# Nanobody variants against the molybdopterin synthase sulfur carrier subunit

Target, the molybdopterin synthase sulfur carrier subunit from Gammaproteobacteria: MMFSIQYFASVREQLGSAGETLEASGQIHTVADLTAMLAARGGAWTVLEDRHAVLVAVDQTVADRNRALTGHEEVAFFPPMTGG

Starting nanobody (VHH): DVQLVESGGGLVQAGGSLRLSCAASGFTVSSADMYWGRQAPGKGREWVSGIFADGGKTYYASSVKGRFTISRDNAKNTLYLQMNNLKPEDTALYYCATPKSRSRPFGDDDYYWGQGTQVTVSS

Backbone model:
């Protein structure tokens, strides 16, 4: 499985990365699974599992964490606008 | 001084189109993360679309994907939202925003906001 991952705004700044291509061995079925693999790196990466601080988009559309992944998607992580 | 001024709202029939503009001053639109949000009466703010400084990548709420297109015009330092196939549920005050800092996401005080432009979609 090969994911094209981008990190934007404060997420980019906190992680120190604009993006990466992630090769994974087929244990990723959902956005939550992908997010957990990245967060397992520890440190600043753990912010990706905070769904109140970080939004996820799949192929340019905001998606929830149970969204299914097939292994060829573009995935982006970025902060939400705070809604009053 | 950062300012954001929205325009282009109005009353439109369902199925119609509008293009919103967000004229920016005090910073360069192409170098900033820019967002469109909306707020319907009695509702919280809803994130609608974003365009990021890094490569100009665009993202959409699922409720507007395929109908709305965010863009920018660097020569005019202006952000746009093209809204097609409008529905009554799109009725809201639309505003643009940009974060004051890219270091961390925070509450409303960490964003510059425009005053908004009203969009009303009638059936």
């Amino acid at each position: 499985m090969m994911f094209s991952i981008q990190y934007f705004a404060s997420v980019r700044e906190q992680l120190g990365s604009a993006g990466e291509t992630l090769e994974a061995s087929g244990q990723i079925h959902t956005v939550a699974d992908l997010t957990a693999m990245l967060a397992a790196r520890g440190g600043a990466w753990t912010v990706l599992e905070d769904r109140h601080a970080v939004l996820v988009a799949v192929d340019q559309t905001v998606a929830d964490r149970n969204r299914a992944l097939t292994g060829h998607e573009e995935v982006a992580f970025f902060p939400p606008m705070t809604g009053g | 001084d950062v300012q954001l001024v929205e325009s282009g709202g109005g009353l439109v029939q369902a199925g119609g189109s509008l293009r919103l503009s967000c004229a920016a001053s005090g910073f360069t639109v192409s170098s900033a993360d820019m967002y469109w949000g909306r707020q319907a009466p009695g509702k919280g703010r809803e994130w609608v679309s974003g365009i990021f400084a890094d490569g100009g990548k665009t993202y959409y709420a699922s409720s507007v994907k395929g109908r709305f297109t965010i863009s920018r015009d660097n020569a005019k330092n202006t952000l746009y939202l093209q809204m097609n196939n409008l529905k009554p549920e799109d009725t809201a005050l639309y505003y643009c925003a940009t974060p004051k800092s890219r270091s961390r996401p925070f509450g409303d005080d960490d964003y510059y906001w425009g005053q908004g432009t009203q969009v009303t979609v009638s059936s």

The site centred on target strands bearing F8 and F78, covered by binder W47, F52 and Y59. Binder T58 and Y60 hydrogen-bonded to the neighbouring target loop at Q60, while binder Y35, W47, Y95, Y111 and W113 surrounded target M81.

Numbering is sequential along each chain and follows no antibody scheme. All structures and outcomes were computed, and none was tested experimentally. Each variant was made from, and compared with, the baseline, meaning the best design at that point.

## 1. Position 108

Mutating D to S at position 108 left predicted affinity about the same, and the baseline stayed. Neither side chain held a steady target contact from this CDR3 position, which probably made the charge dispensable.

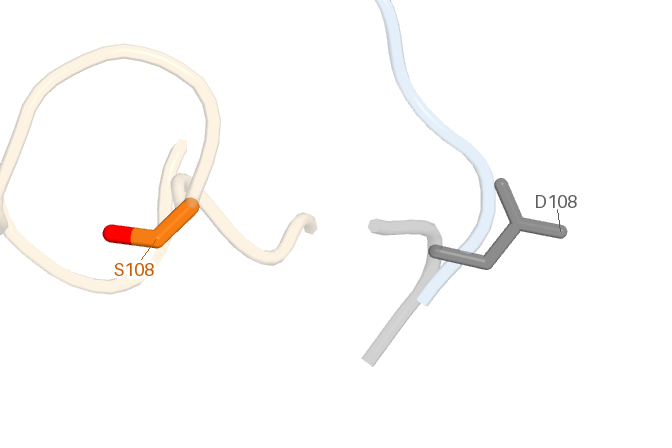
D (gray) to S (orange) at position 108, with the old binder laid onto the new pose and no target residue (blue elsewhere) near enough to draw. Each close-up shows one of several predicted models, with close polar atoms joined by dashes; some don't hold up in repeat predictions, and the text doesn't count them.

## 2. Position 52

With F to Q at position 52, predicted binding was weaker, so F was kept. This CDR2 ring had rested against target F8 and F78. The variant could not be placed reliably, but a polar amide was plausibly a poor substitute in an aromatic cluster.

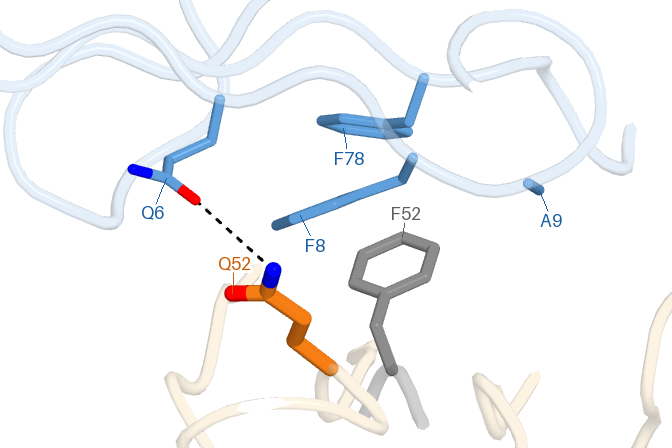
F to Q at position 52, with target Q6, F8, A9 and F78.

## 3. Position 59

Y to W at position 59 made predicted affinity fall sharply. The CDR2 tyrosine had lain across target F8, A57, Q60, A76 and F78. No dependable pose emerged for tryptophan, whose larger ring may not have fitted so enclosed a spot.

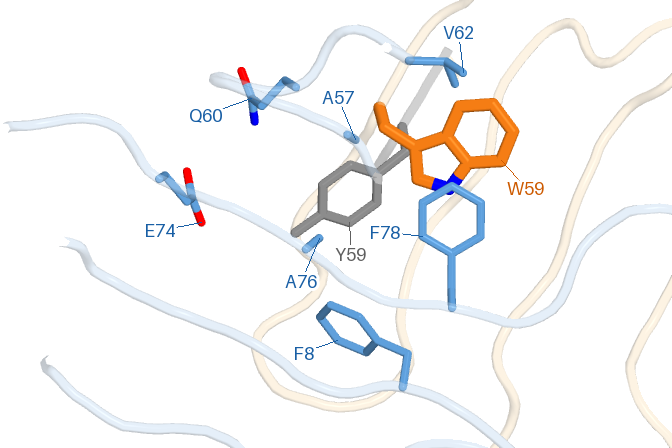
Y to W at position 59, among target F8, A57, Q60, A76 and F78.

## 4. Position 103

The predicted effect of S to N at position 103 was neutral, and S stayed. In CDR3, serine had only grazed target E13 and Q14, and asparagine grazed E13, so neither appeared to contribute much.

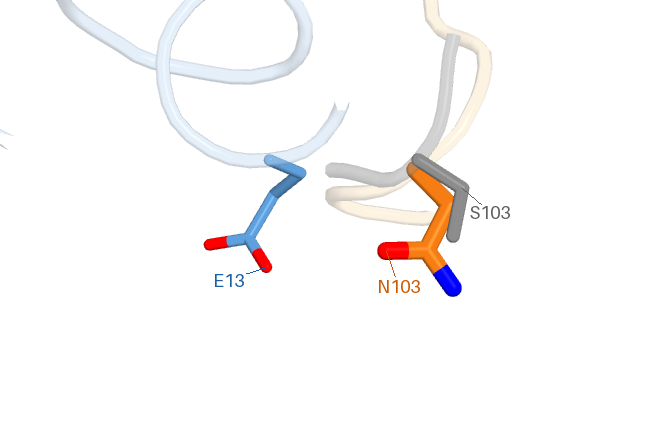
S to N at position 103, beside target E13.

## 5. Positions 52, 57 and 103

This variant combined F to E at position 52, K to I at position 57 and S to G at position 103. Predicted binding was far weaker, and the pose was uncertain. Likely costs included placing a charge against target F8 and F78 and removing binder K57's salt bridge to target E74, though their shares could not be separated.

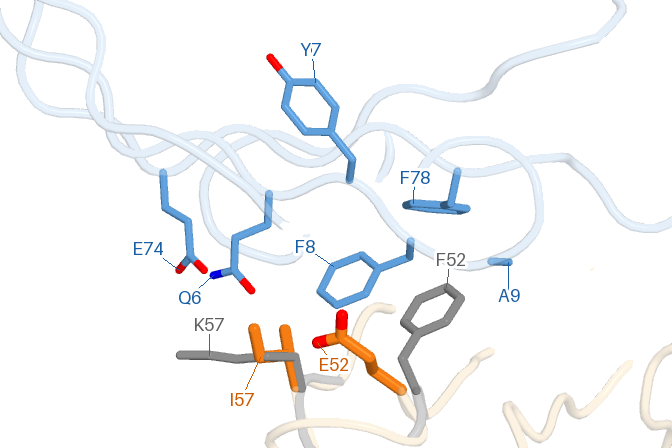
F to E at position 52 and K to I at position 57, laid onto the earlier pose, with target F8, E74 and F78.

## 6. Positions 106, 107 and 111

With F to V at position 106, G to V at position 107 and Y to F at position 111, predicted affinity rose. This variant became the baseline.

Binder F106 and G107 had made no lasting target contact. Now V106 nestled against target S10, V11, Q14, V47 and A53, with a backbone hydrogen bond to Q14, while V107 brushed target V47, D50 and A53. Binder F111 still met target M81 but lacked the hydroxyl that had bonded to the P80 backbone. Elsewhere, binder D33 gained packing with target A9, and binder K65 lost its packing with target T61.

A compact hydrophobic side chain seemed to anchor CDR3 on this largely helical patch, although this variant alone could not assign credit.

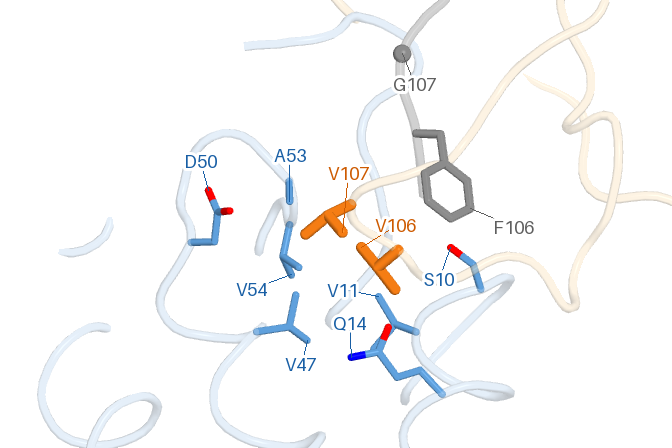
F to V at position 106 and G to V at position 107, with the old binder laid onto the new pose near target V11, Q14, V47 and A53.

## 7. Positions 35, 59 and 111

Y to H at position 35, Y to A at position 59 and F to L at position 111 together had a strongly negative predicted effect. Binder Y35 and F111 had flanked target M81, and binder Y59 had covered target F8 and F78. No reliable pose resulted, perhaps because shrinking all three removed too much packing surface.

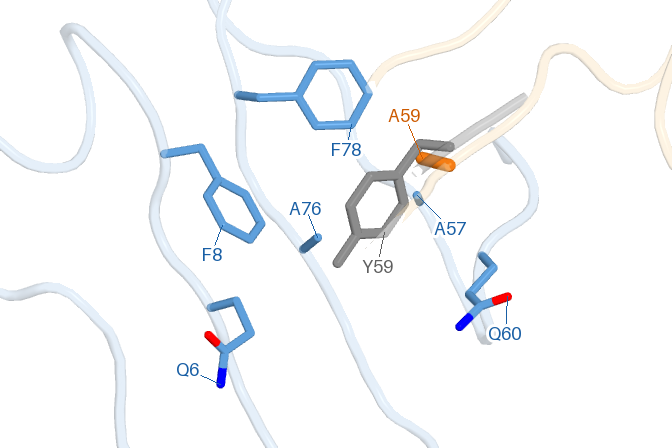
Y to A at position 59, with target F8, A57, Q60, A76 and F78.

## 8. Positions 57, 102 and 109

After K to V at position 57, R to L at position 102 and D to S at position 109, predicted affinity fell steeply. Binder K57 had touched target F8, binder R102 had sat near the like-charged target R12, and binder D109 had hydrogen-bonded to target S10. The new pose was unresolved, but any relief of repulsion was apparently outweighed.

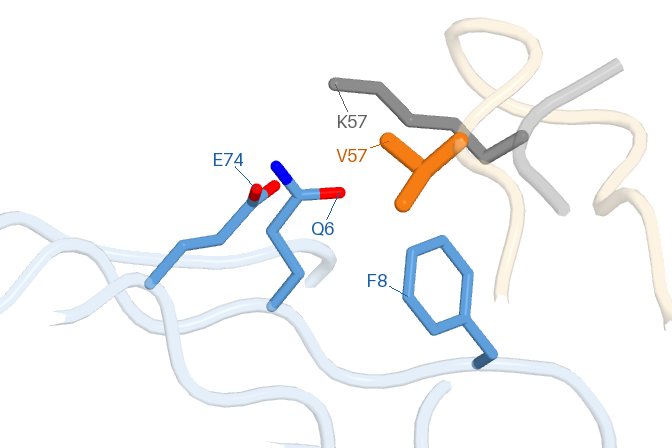
K to V at position 57, with target Q6, F8 and E74.

## 9. Positions 102, 106 and 111

R to S at position 102, V to S at position 106 and F to Y at position 111 gave weaker predicted binding. Binder S102 only skimmed target E13, and binder Y111 regained the hydrogen bond to target P80. Binder S106 kept none of valine's contacts, a plausible source of the loss. Contacts from binder D33 to target A9 and binder K65 to target T61 also disappeared.

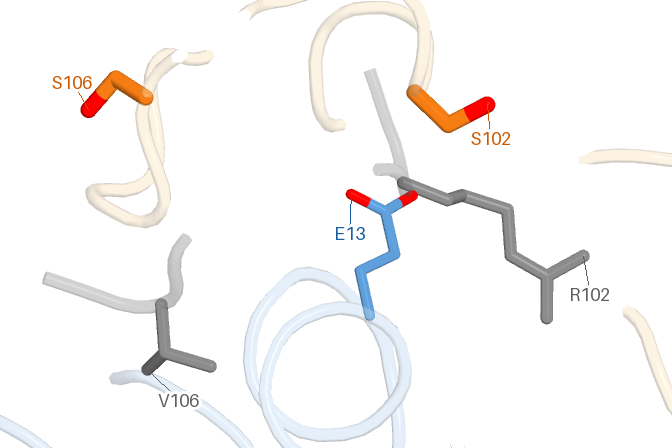
V to S at position 106 and R to S at position 102, with the old binder laid onto the new pose near target E13.

## 10. Position 57

On its own, K to I at position 57 had a large negative predicted effect. Lysine had leaned on target F8, and isoleucine yielded no trustworthy pose. A branched, uncharged residue may have lacked the reach or charge suited to a surface beside target E74.

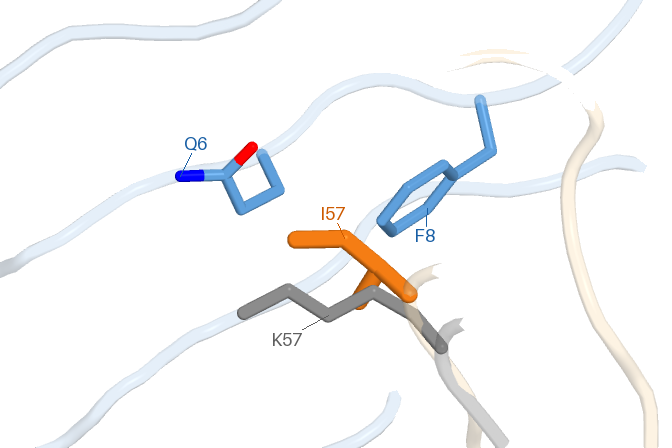
K to I at position 57, with target Q6 and F8.

## 11. Positions 35, 52 and 109

With Y to I at position 35, F to Y at position 52 and D to I at position 109, predicted binding was much weaker. Binder I35 still met target M81, and binder Y52 still met target F8 and F78. Binder I109 replaced a hydrogen bond to target S10 with packing. These modest contact changes did not explain so large a drop.

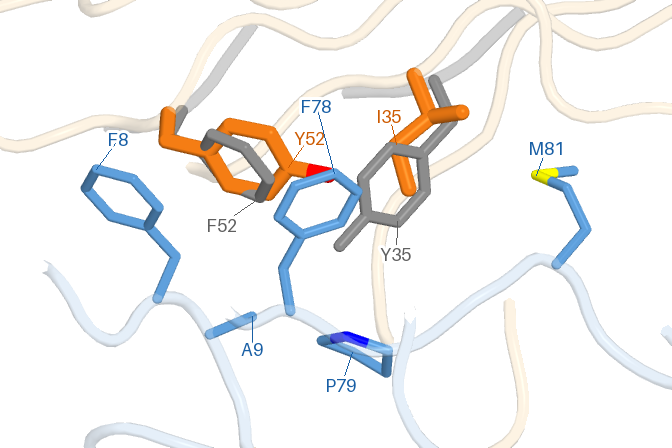
F to Y at position 52 and Y to I at position 35, with target F8, F78 and M81.

## 12. Position 52

F to Y at position 52, now alone, made predicted affinity fall sharply. Phenylalanine had packed against target F8 and F78, whereas the variant had no convincing pose. The added hydroxyl may have been hard to accommodate there, and could have accounted for the preceding result.

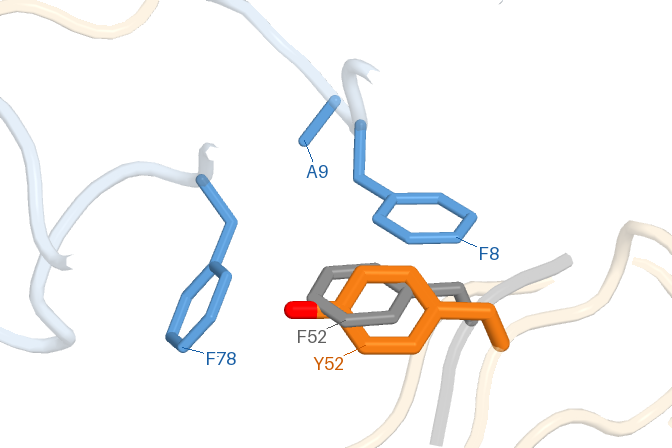
F to Y at position 52, with target F8, A9 and F78.

## 13. Position 111

Reverting F to Y at position 111 left predicted binding essentially unchanged, and F remained. Tyrosine kept the contact with target M81, bonded to the P80 backbone and added packing on P80 and G83. Since either ring served, positions 106 and 107 probably supplied the gain in variant 6.

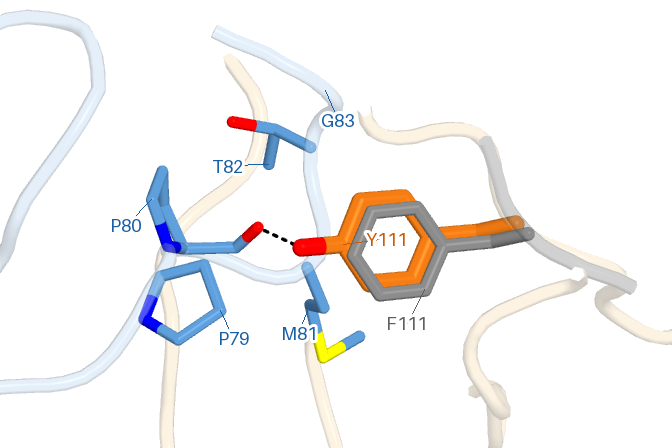
F to Y at position 111, with target P80, M81 and G83.

## 14. Position 35

Y to W at position 35 had a neutral predicted effect and was not carried forward. The larger CDR1 ring reached target P79 as well as M81, while binder K65 lost a hydrogen bond to target T61. There appeared to be room for extra bulk, but no net reward.

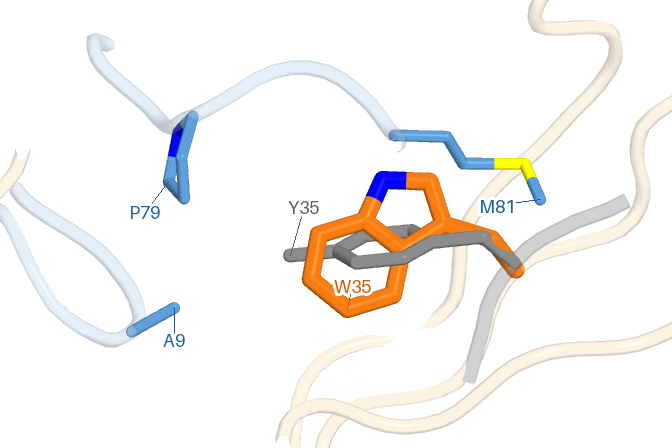
Y to W at position 35, with target A9, P79 and M81.

## 15. Position 58

T to G at position 58 gave stronger predicted binding and entered the baseline. Both residues made a backbone hydrogen bond to target Q60, and the adjacent binder K57 shifted its packing from target F8 to Q60. Glycine's flexibility may have let CDR2 settle more comfortably against that loop.

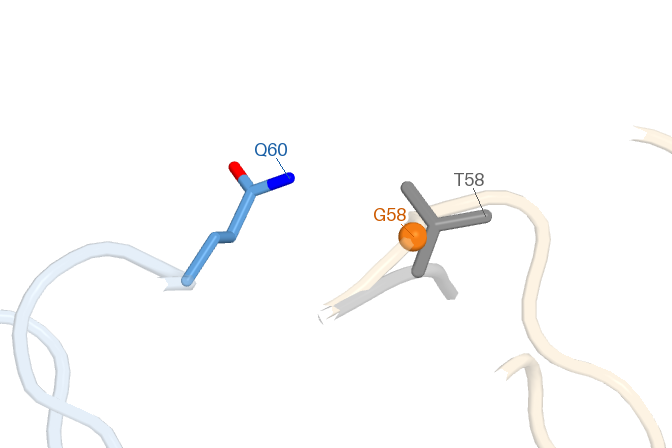
T to G at position 58, beside target Q60.

## 16. Positions 58, 102 and 106

For G to I at position 58, R to S at position 102 and V to Y at position 106, the predicted effect was strongly negative. Binder I58 lost the backbone bond to target Q60, and binder K57 moved back to target F8. Binder S102 and D33 no longer packed against target A9, and binder Y106 made no stable contact. Added bulk at 58 and 106 may have dislodged both loops.

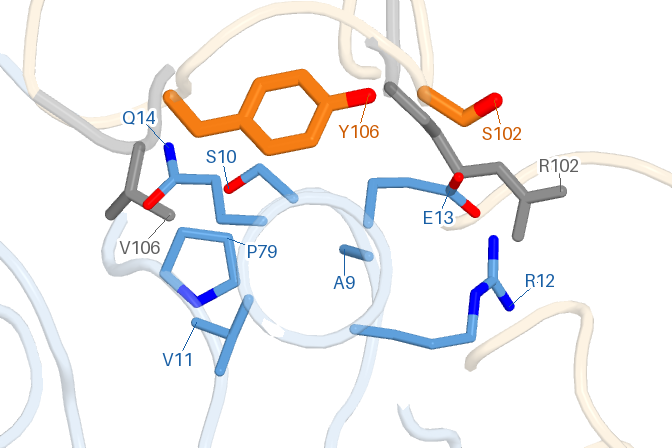
V to Y at position 106 and R to S at position 102, with target A9 through Q14 and P79.

## 17. Positions 33, 52 and 102

With D to N at position 33, F to Y at position 52 and R to G at position 102, predicted affinity fell a long way. Binder N33 stayed on target A9 and binder Y52 on target F8 and F78. Binder G102 lost touch with the target, while binder V106 additionally reached target P79. The contacts offered little explanation, but variant 12 made Y52 the leading suspect.

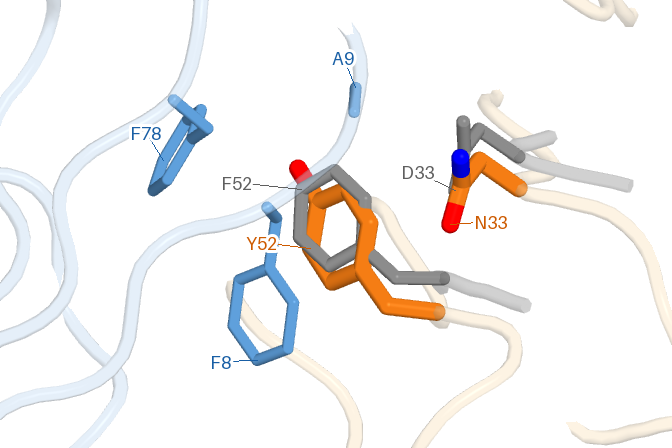
F to Y at position 52 and D to N at position 33, with target F8, A9 and F78.

## 18. Position 102

R to S at position 102 alone left predicted affinity about level, so R stayed. Serine gave up both the packing on target A9 and the like-charge approach to R12. Perhaps in compensation, binder D33 formed a salt bridge with target R12, and binder Y35 bonded to the target P79 backbone. Together with variant 13, this pointed to S106 as the likely problem in variant 9.

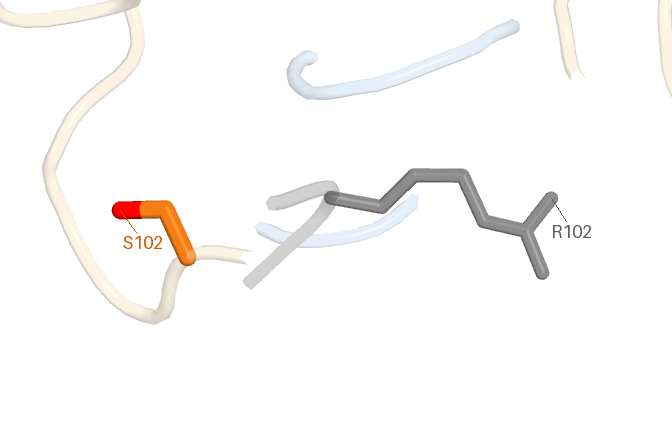
R to S at position 102, with the old binder laid onto the new pose and no target residue near enough to draw.

## The final design and what the target favored

The best design was variant 15: DVQLVESGGGLVQAGGSLRLSCAASGFTVSSADMYWGRQAPGKGREWVSGIFADGGKGYYASSVKGRFTISRDNAKNTLYLQMNNLKPEDTALYYCATPKSRSRPVVDDDFYWGQGTQVTVSS

It carried G58, V106, V107 and F111. Its predicted binding was far stronger than that of the starting nanobody, and its interface was modelled with moderate confidence.

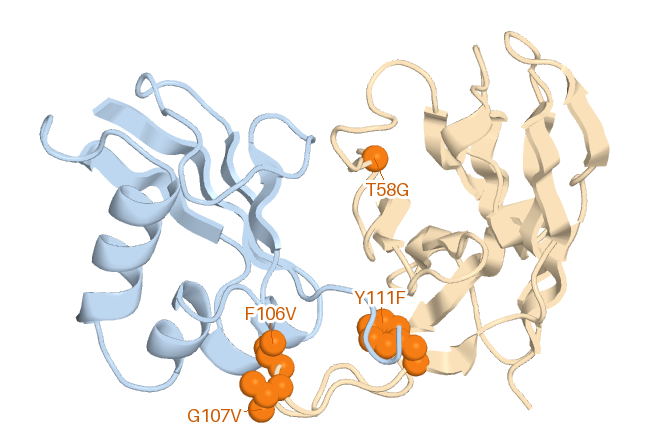
The final complex, with the target pale blue, the binder pale orange and side chains that differ from the start as orange spheres.

Over target F8 and F78, the predictions favored binder F52 and Y59, and even close aromatic substitutes fared badly. Beside them, they favored a long, positive K57, which paired with target E74 in the final model, and a minimal G58 that preserved the backbone bond to target Q60. Binder Y60 added backbone bonds to target Q60 and V62.

The aromatic enclosure around target M81 was more tolerant, accepting Y or W at binder position 35 and F or Y at 111. Its framework members, W47, Y95 and W113, were never varied. At the helical patch, the predictions favored compact hydrophobic residues, with binder V106 doing most of the packing and V107 alongside.

The mutations to avoid, on these predictions, were Q or Y at binder position 52, W at 59 and I at 57, and probably S or Y at 106, which were seen only in combinations. Single polar replacements at 102, 103 and 108 made little difference.